# Side-chain swaps in an antibody Fv against ForF

The target is the ForF protein from Sulfurihydrogenibium: MELKEKLQKVQEKLENANINPDIDLEFFFFDENSNPLTKPYILVKYYPTETDVRESKIELSQSLLNEDVDNIVGFITFQIENFESEIDSVEFGGE

The starting Fv, numbered sequentially along each chain: VH: EVQLVESGGGLVKPGGSLKLSCAASGFTFSSYTMSWVRQTPEKRLEWVAMILSKTGATYYPDSVKGRFTISRDNAKNTLYLQMSSLRSEDTAMYYCARQDPGNRLEYWGQGTLVTVSS VL: DIQMTQSPASQSASLGESVTITCLASQTIKDYLAWYQQKPGKSPQLLIYAASNLADGVPSRFSGSGSGTKFSFKISSLQAEDFVSYYCQQGYSHRLTFGGGTKLEIK

In silico complex, binder last:
Amino acid sequence: MELKEKLQKVQEKLENANINPDIDLEFFFFDENSNPLTKPYILVKYYPTETDVRESKIELSQSLLNEDVDNIVGFITFQIENFESEIDSVEFGGE
Amino acid sequence: EVQLVESGGGLVKPGGSLKLSCAASGFTFSSYTMSWVRQTPEKRLEWVAMILSKTGATYYPDSVKGRFTISRDNAKNTLYLQMSSLRSEDTAMYYCARQDPGNRLEYWGQGTLVTVSS
Amino acid sequence: DIQMTQSPASQSASLGESVTITCLASQTIKDYLAWYQQKPGKSPQLLIYAASNLADGVPSRFSGSGSGTKFSFKISSLQAEDFVSYYCQQGYSHRLTFGGGTKLEIK
């Protein structure tokens, strides 16, 4: 599978798997000519309250990009949930 | 206090199936990612399944993918591991573990033994 | 998968000595490394997380360091109860992996 097609499938799966309305994802996979970036990444925006936003950057390493689509999606989903849980535990945990 | 209690282990023939349970108490079960980790007779630790708290997404290593299914019932505070097509190399102590922020396994149960032998 | 190479596999030491255990990751795991102690017949127990943070109730003679691919775990002033097994674990990837373990023996 070409890298462009792989990244398109990863993005499609993540957009269709939006599981928390308080999470927005911004995909930085392609340049203006639709060529894959050398260091693709995702910006995660978490809104734990109406007035708060927290951001995290998930970089896709070359070793990760050599894995199949499902493993790449799994890694990204894992990072998103860890980010969300760390914010929740630090700012809203232990009530 | 956080408690995790596994059950359902036993002796099974190769090719057989078994379902493990893990009863959780002392914390808000639905808020935590949960994992199953096994320890072989050679004392190696191997992660075998994970279920995320938010998405419910599940993950497996290649050694068990397609044969094991992790699931949870948040209403019953119970984690499950459905195992099928069991092999002798699946013989191990199976632990359930709560995954805490920072990607660490903070709490483990005492384990349930699965023996796969003819 | 990220391979965790833990060394040594076994180590002999005397009471009051210090020992160091090493884990090497096959790729960067940043600081997502945990250390566990396992006593015979018991489940593993967390000692160190995020490479260097002691878990609650863990004595200060235990310490951890490192980032990226090379990590160290040290026990200072060995006590009798410390002669058990230890494991490292990476949590950077959703496909969690453990080191092969180190058995610490009194001698």

All structures and binding effects described here are computed predictions, not measurements.

## 1. Light-chain 91 and 93

Q: What does light-chain Gly91→Gln + Ser93→Arg do?

A: It ranks far worse than the start, which is retained. Both original residues graze target Phe78, and Ser93 also grazes target Phe75. The mutant cannot be placed reliably, so crowding of these rings by longer, polar side chains is only a guess.

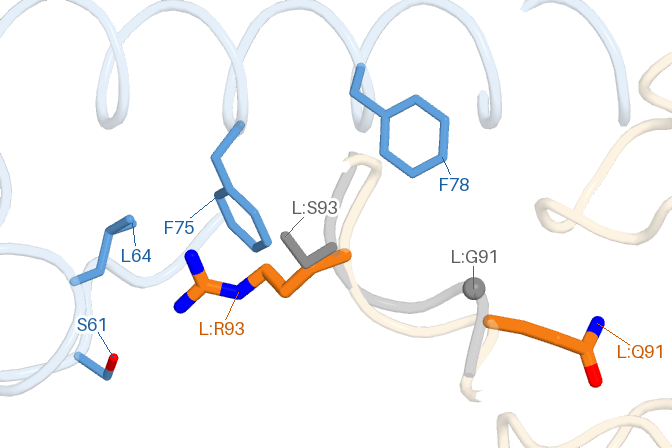
Light-chain Gly91→Gln + Ser93→Arg overlaid on the earlier pose near target Phe75 and Phe78, with old side chains gray, new ones orange and target residues blue. Each close-up shows one of several predicted models, with close polar atoms joined by dashes; the text counts only contacts that most of the models share.

## 2. Heavy-chain 55

Q: How does heavy-chain Thr55→Ser fare?

A: It is expected to help and is kept. Threonine hydrogen-bonds to target Glu81 through its backbone. Serine preserves that bond and adds one from its side chain, while heavy-chain Ser53 loses its side-chain bond to Glu81. Removing the methyl may let the hydroxyl face the carboxylate.

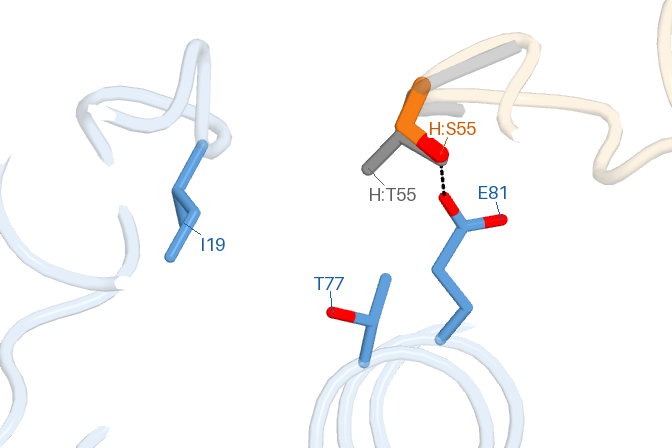
Heavy-chain Thr55→Ser beside target Thr77 and Glu81.

## 3. Heavy-chain 101, light-chain 92 and 93

Q: What about heavy-chain Pro101→Trp + light-chain Tyr92→Trp + light-chain Ser93→Arg?

A: The predicted effect is strongly negative, and the swaps are dropped. Pro101 had rested against target Ser85, Glu86 and Ser89, and Tyr92 against target Phe75, with Ser93 nearby. The added bulk may not fit, but no dependable pose emerges to show where.

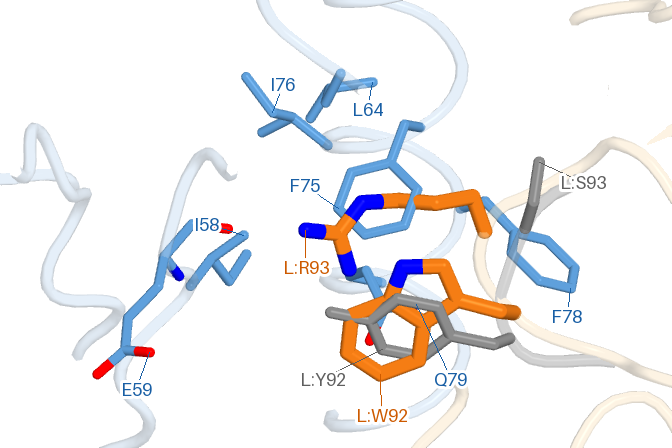
Light-chain Tyr92→Trp + Ser93→Arg overlaid on the earlier pose near target Phe75, Phe78 and Gln79.

## 4. Heavy-chain 31 and 54, light-chain 32

Q: What follows from heavy-chain Ser31→Arg + heavy-chain Lys54→Arg + light-chain Tyr32→Lys?

A: This mutant ranks better and becomes the best design so far. Where Ser31 had no lasting contact, Arg31 lies against target Phe92 and forms a salt bridge with target Glu95. Arg54 retains lysine's salt bridges to target Glu84 and Asp88 and adds a hydrogen bond to target Ser85.

Light-chain position 32 loses a faint contact with target Gln79, and heavy-chain Asn103 stops packing against target Asn82. Arginine plausibly suits this acidic surface, though no swap is tested alone.

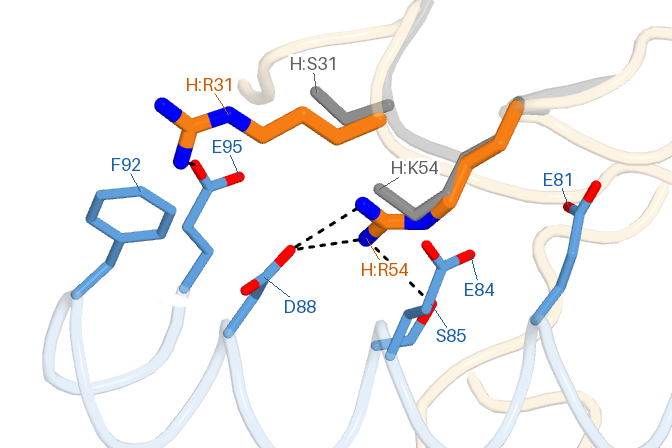
Heavy-chain Ser31→Arg + Lys54→Arg with target Glu84, Ser85, Asp88, Phe92 and Glu95.

## 5. Heavy-chain 28, light-chain 92

Q: How does heavy-chain Thr28→Asn + light-chain Tyr92→Val compare?

A: It ranks far worse and is discarded. Thr28 hydrogen-bonds to target Glu95, which asparagine only brushes. Valine keeps tyrosine's backbone bond to target Gln79 but loses the packing against target Phe75, probably because it is too short. Either loss could matter.

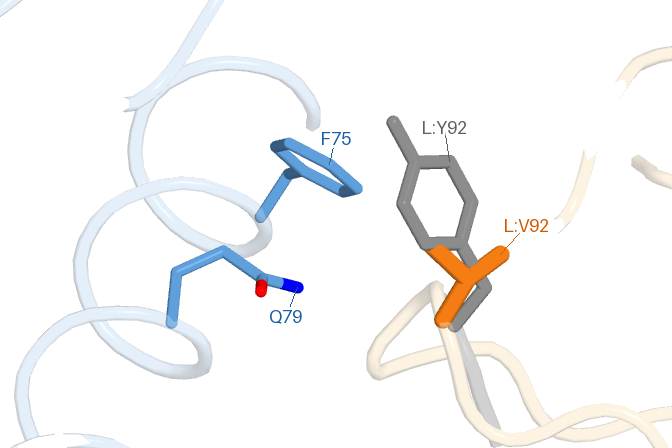
Light-chain Tyr92→Val beside target Phe75 and Gln79.

## 6. Heavy-chain 28 and 32, light-chain 94

Q: What happens with heavy-chain Thr28→Tyr + heavy-chain Tyr32→His + light-chain His94→Ser?

A: The combination is expected to hurt and is not kept. His94 spans target Asn71, Gly74, Phe75 and Phe78 and bonds to the Phe75 backbone, whereas serine reaches only Phe78. Position 28 loses its hydrogen bond to target Glu95, while position 32 gains one. The losses apparently outweigh this and other gains, including a bond from heavy-chain Tyr59 to the target Gly74 backbone.

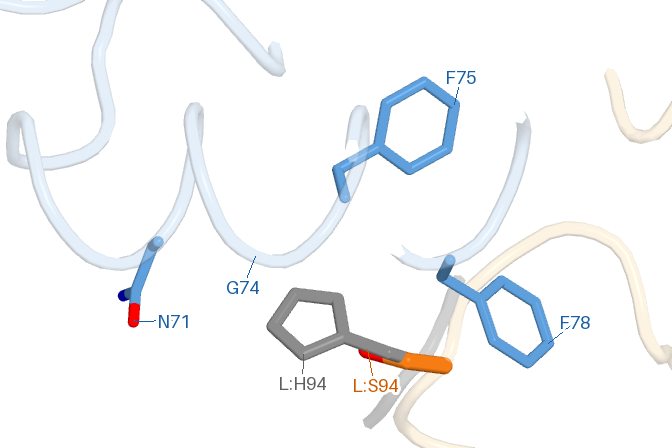
Light-chain His94→Ser with target Asn71, Gly74, Phe75 and Phe78.

## 7. Heavy-chain 59

Q: What is the effect of heavy-chain Tyr59→Thr?

A: The predicted effect is strongly negative, so tyrosine stays. Its ring covers target Gly74, where threonine makes no stable contact. The pose shifts, and light-chain His94 loses its bond to the target Phe75 backbone. Glycine leaves the helix surface open, and a flat ring probably fills that space well.

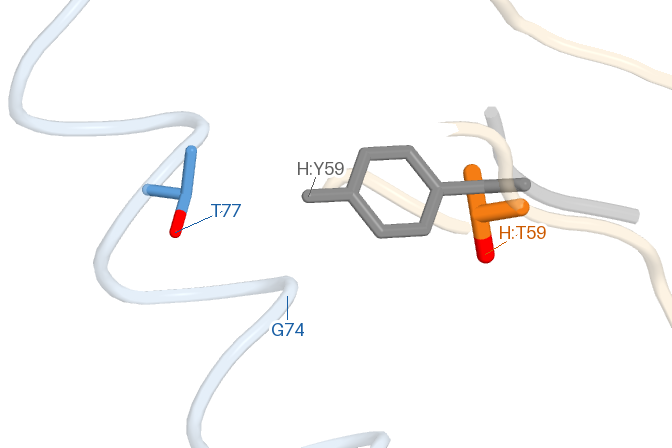
Heavy-chain Tyr59→Thr near target Gly74 and Thr77.

## 8. Heavy-chain 52

Q: Where does heavy-chain Leu52→Phe rank?

A: It ranks far worse than the best design so far and is dropped. Leucine nestles against target Thr77, Phe78 and Glu81, while the mutant has no trustworthy pose. A rigid ring may be too large for this spot.

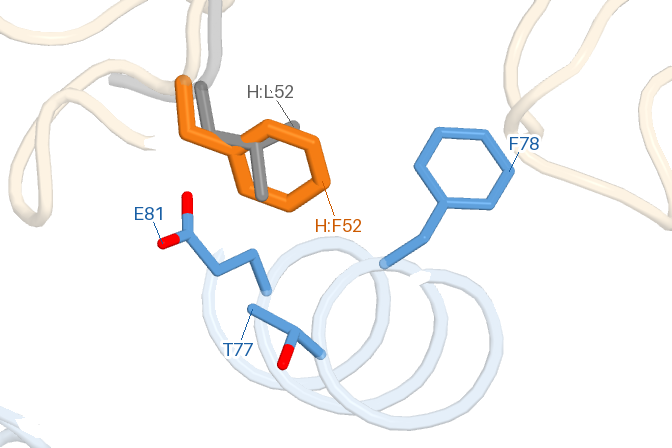
Heavy-chain Leu52→Phe overlaid on the earlier pose near target Thr77, Phe78 and Glu81.

## 9. Light-chain 96

Q: What does light-chain Leu96→Phe do?

A: Its predicted effect is positive, and it carries forward. Leucine hardly reaches target Phe78, but phenylalanine packs against it, suggesting that the ring fills a hydrophobic gap. Heavy-chain Gln99 also gains a hydrogen bond to target Asn82, while heavy-chain Pro101 loses its packing with target Ser85.

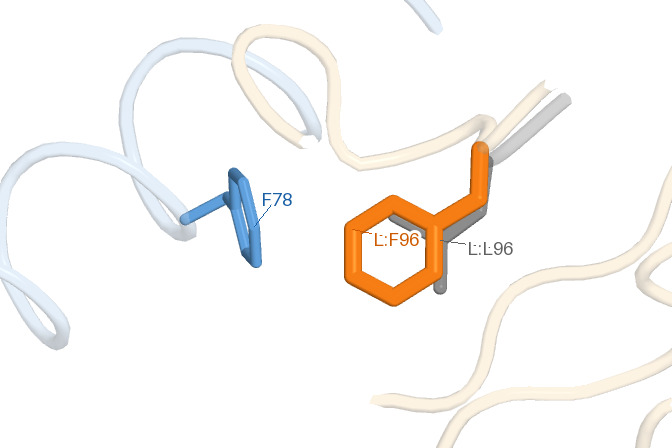
Light-chain Leu96→Phe beside target Phe78.

## 10. Heavy-chain 98, light-chain 92 and 93

Q: How does heavy-chain Arg98→Tyr + light-chain Tyr92→Phe + light-chain Ser93→Arg fare?

A: It is expected to hurt greatly and is set aside. Arg98 had bonded to the target Glu95 backbone, with Tyr92 and Ser93 beside target Phe75; the new contacts cannot be modelled reliably. Mutants 1 and 3 also carry Arg93 and lack a clear pose, which casts suspicion on that swap without isolating it.

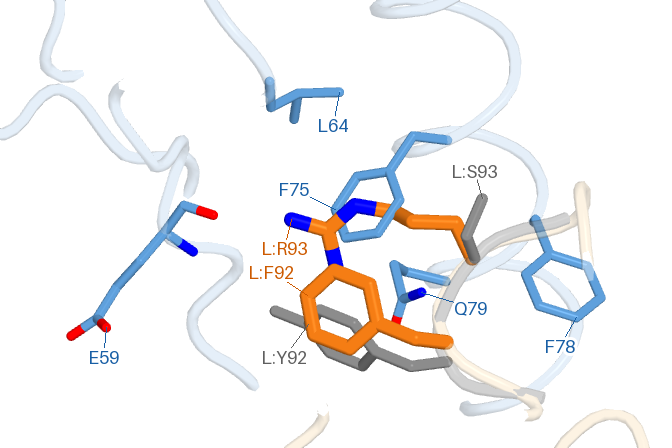
Light-chain Tyr92→Phe + Ser93→Arg overlaid on the earlier pose near target Phe75, Phe78 and Gln79.

## 11. Heavy-chain 59, light-chain 94

Q: What comes of heavy-chain Tyr59→Phe + light-chain His94→Gln?

A: The pair ranks better, and both swaps are kept. Phe59 still covers target Gly74, so, given mutant 7, the ring seems to matter more than the hydroxyl. Gln94 retains packing with target Gly74, Phe75 and Phe78, but hydrogen-bonds to the target backbone at Asn71 instead of Phe75. Heavy-chain Gln99 loses its packing with target Phe78. Neither swap can be credited alone.

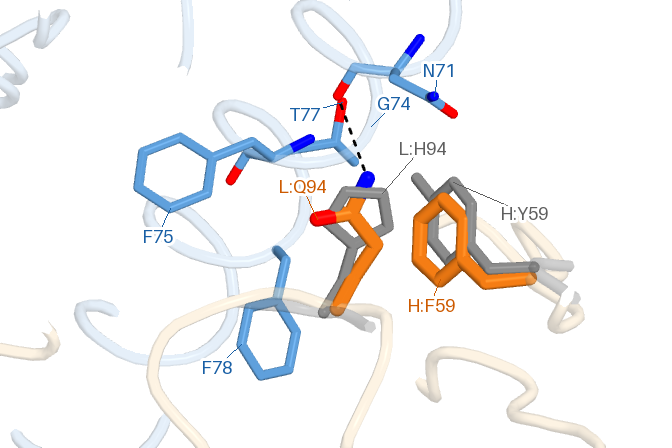
Heavy-chain Tyr59→Phe + light-chain His94→Gln with target Asn71, Gly74, Phe75 and Phe78.

## 12. Heavy-chain 52, light-chain 92

Q: What about heavy-chain Leu52→Trp + light-chain Tyr92→Ile?

A: This mutant ranks far worse and is discarded. It replaces the leucine against target Thr77, Phe78 and Glu81 and the ring against target Phe75, and no convincing pose results. Crowding at position 52 would agree with mutant 8, though isoleucine may contribute too.

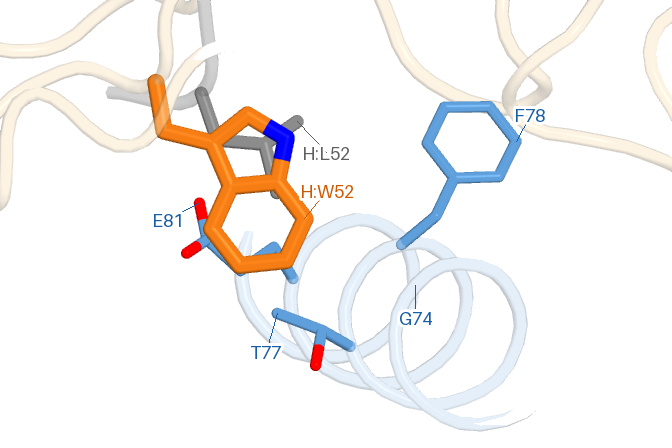
Heavy-chain Leu52→Trp overlaid on the earlier pose near target Thr77, Phe78 and Glu81.

## 13. Heavy-chain 32 and 102, light-chain 91

Q: How does heavy-chain Tyr32→Leu + heavy-chain Gly102→Asn + light-chain Gly91→Lys compare?

A: The predicted effect is negative, so none is kept. Leu32 loses tyrosine's packing and hydrogen bond with target Glu95. Heavy-chain Thr28 and Arg98 also lose their bonds to Glu95, as does heavy-chain Gln99 to target Asn82. Asn102 meets target Glu86 more fully than glycine did, while Lys91, like glycine, only skims target Phe78. The loosened hold on Glu95 is a plausible cause.

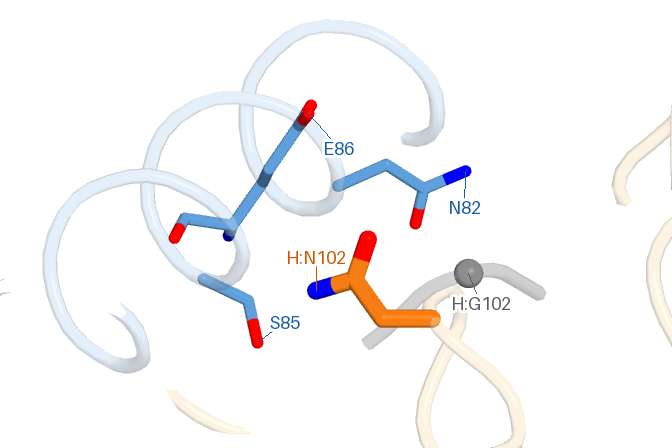
Heavy-chain Gly102→Asn near target Asn82, Ser85 and Glu86.

## 14. Light-chain 27

Q: What is the effect of light-chain Gln27→Glu?

A: It ranks about the same, and glutamine stays. Both side chains hydrogen-bond to target Ser63, so the added charge appears to matter little here.

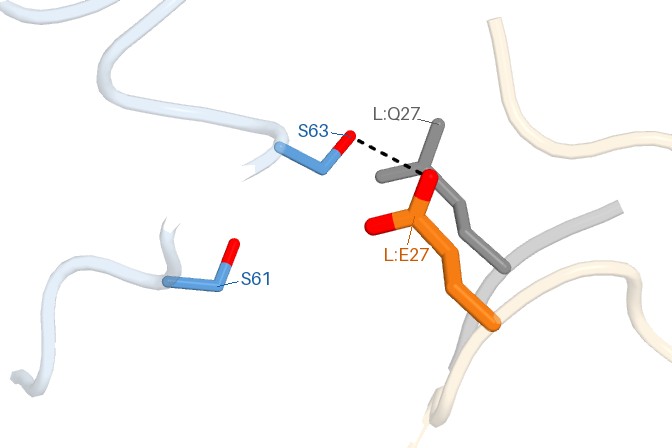
Light-chain Gln27→Glu beside target Ser61 and Ser63.

## 15. Heavy-chain 104, light-chain 94

Q: What happens with heavy-chain Arg104→Pro + light-chain Gln94→His?

A: The predicted effect is roughly neutral, and the best design so far stands. Neither residue at 104 holds a target contact. His94 covers the same patch as glutamine, without the bond to target Asn71. Heavy-chain Gln99 and Asn103 gain packing, while heavy-chain Tyr32 loses its bond to target Glu95. This hints that glutamine and histidine serve similarly, although the proline could mask a difference.

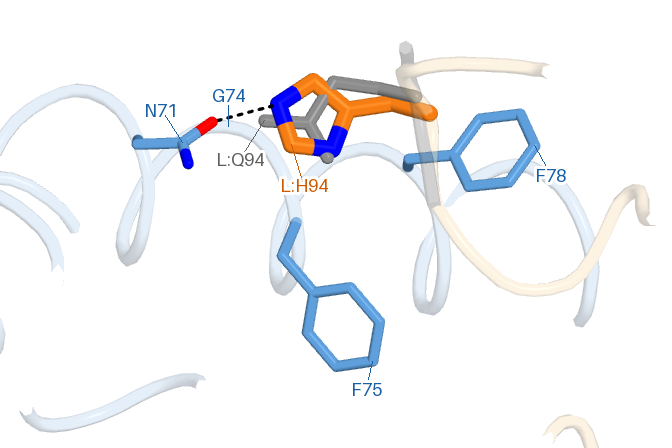
Light-chain Gln94→His with target Asn71, Gly74, Phe75 and Phe78.

## The final design and what ForF wants

Mutant 11 is the overall best and ranks far better than the start. It carries heavy-chain Ser31→Arg + Lys54→Arg + Thr55→Ser + Tyr59→Phe and light-chain Tyr32→Lys + His94→Gln + Leu96→Phe.

Its sequence: VH: EVQLVESGGGLVKPGGSLKLSCAASGFTFSRYTMSWVRQTPEKRLEWVAMILSRSGATFYPDSVKGRFTISRDNAKNTLYLQMSSLRSEDTAMYYCARQDPGNRLEYWGQGTLVTVSS VL: DIQMTQSPASQSASLGESVTITCLASQTIKDKLAWYQQKPGKSPQLLIYAASNLADGVPSRFSGSGSGTKFSFKISSLQAEDFVSYYCQQGYSQRFTFGGGTKLEIK

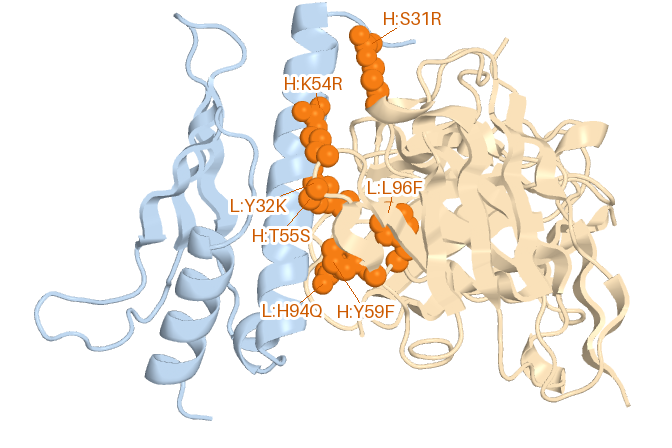
The final complex, with the target pale blue, the binder pale orange and side chains that differ from the start as orange spheres.

Over target Gly74, Phe75 and Phe78, the predictions favor closely fitted packing. On the heavy chain, that means leucine at 52 and an aromatic ring at 59. On the light chain, it means phenylalanine at 96, probably with tyrosine at 92 and glutamine or histidine at 94.

For the target's acidic residues, they favor hydrogen-bond donors and positive charge on the heavy chain. Ser55 meets target Glu81, and Arg54 meets target Glu84 and Asp88. Thr28, Arg31, Tyr32 and Arg98 surround target Glu95, though the evidence for these and Arg54 comes from combined swaps.

The clearest things to avoid are a bulky ring at heavy-chain 52 and loss of the ring at heavy-chain 59. Less certainly, the predictions also disfavor arginine at light-chain 93, shorter side chains at light-chain 92 or 94, and swaps that strip contacts from target Glu95.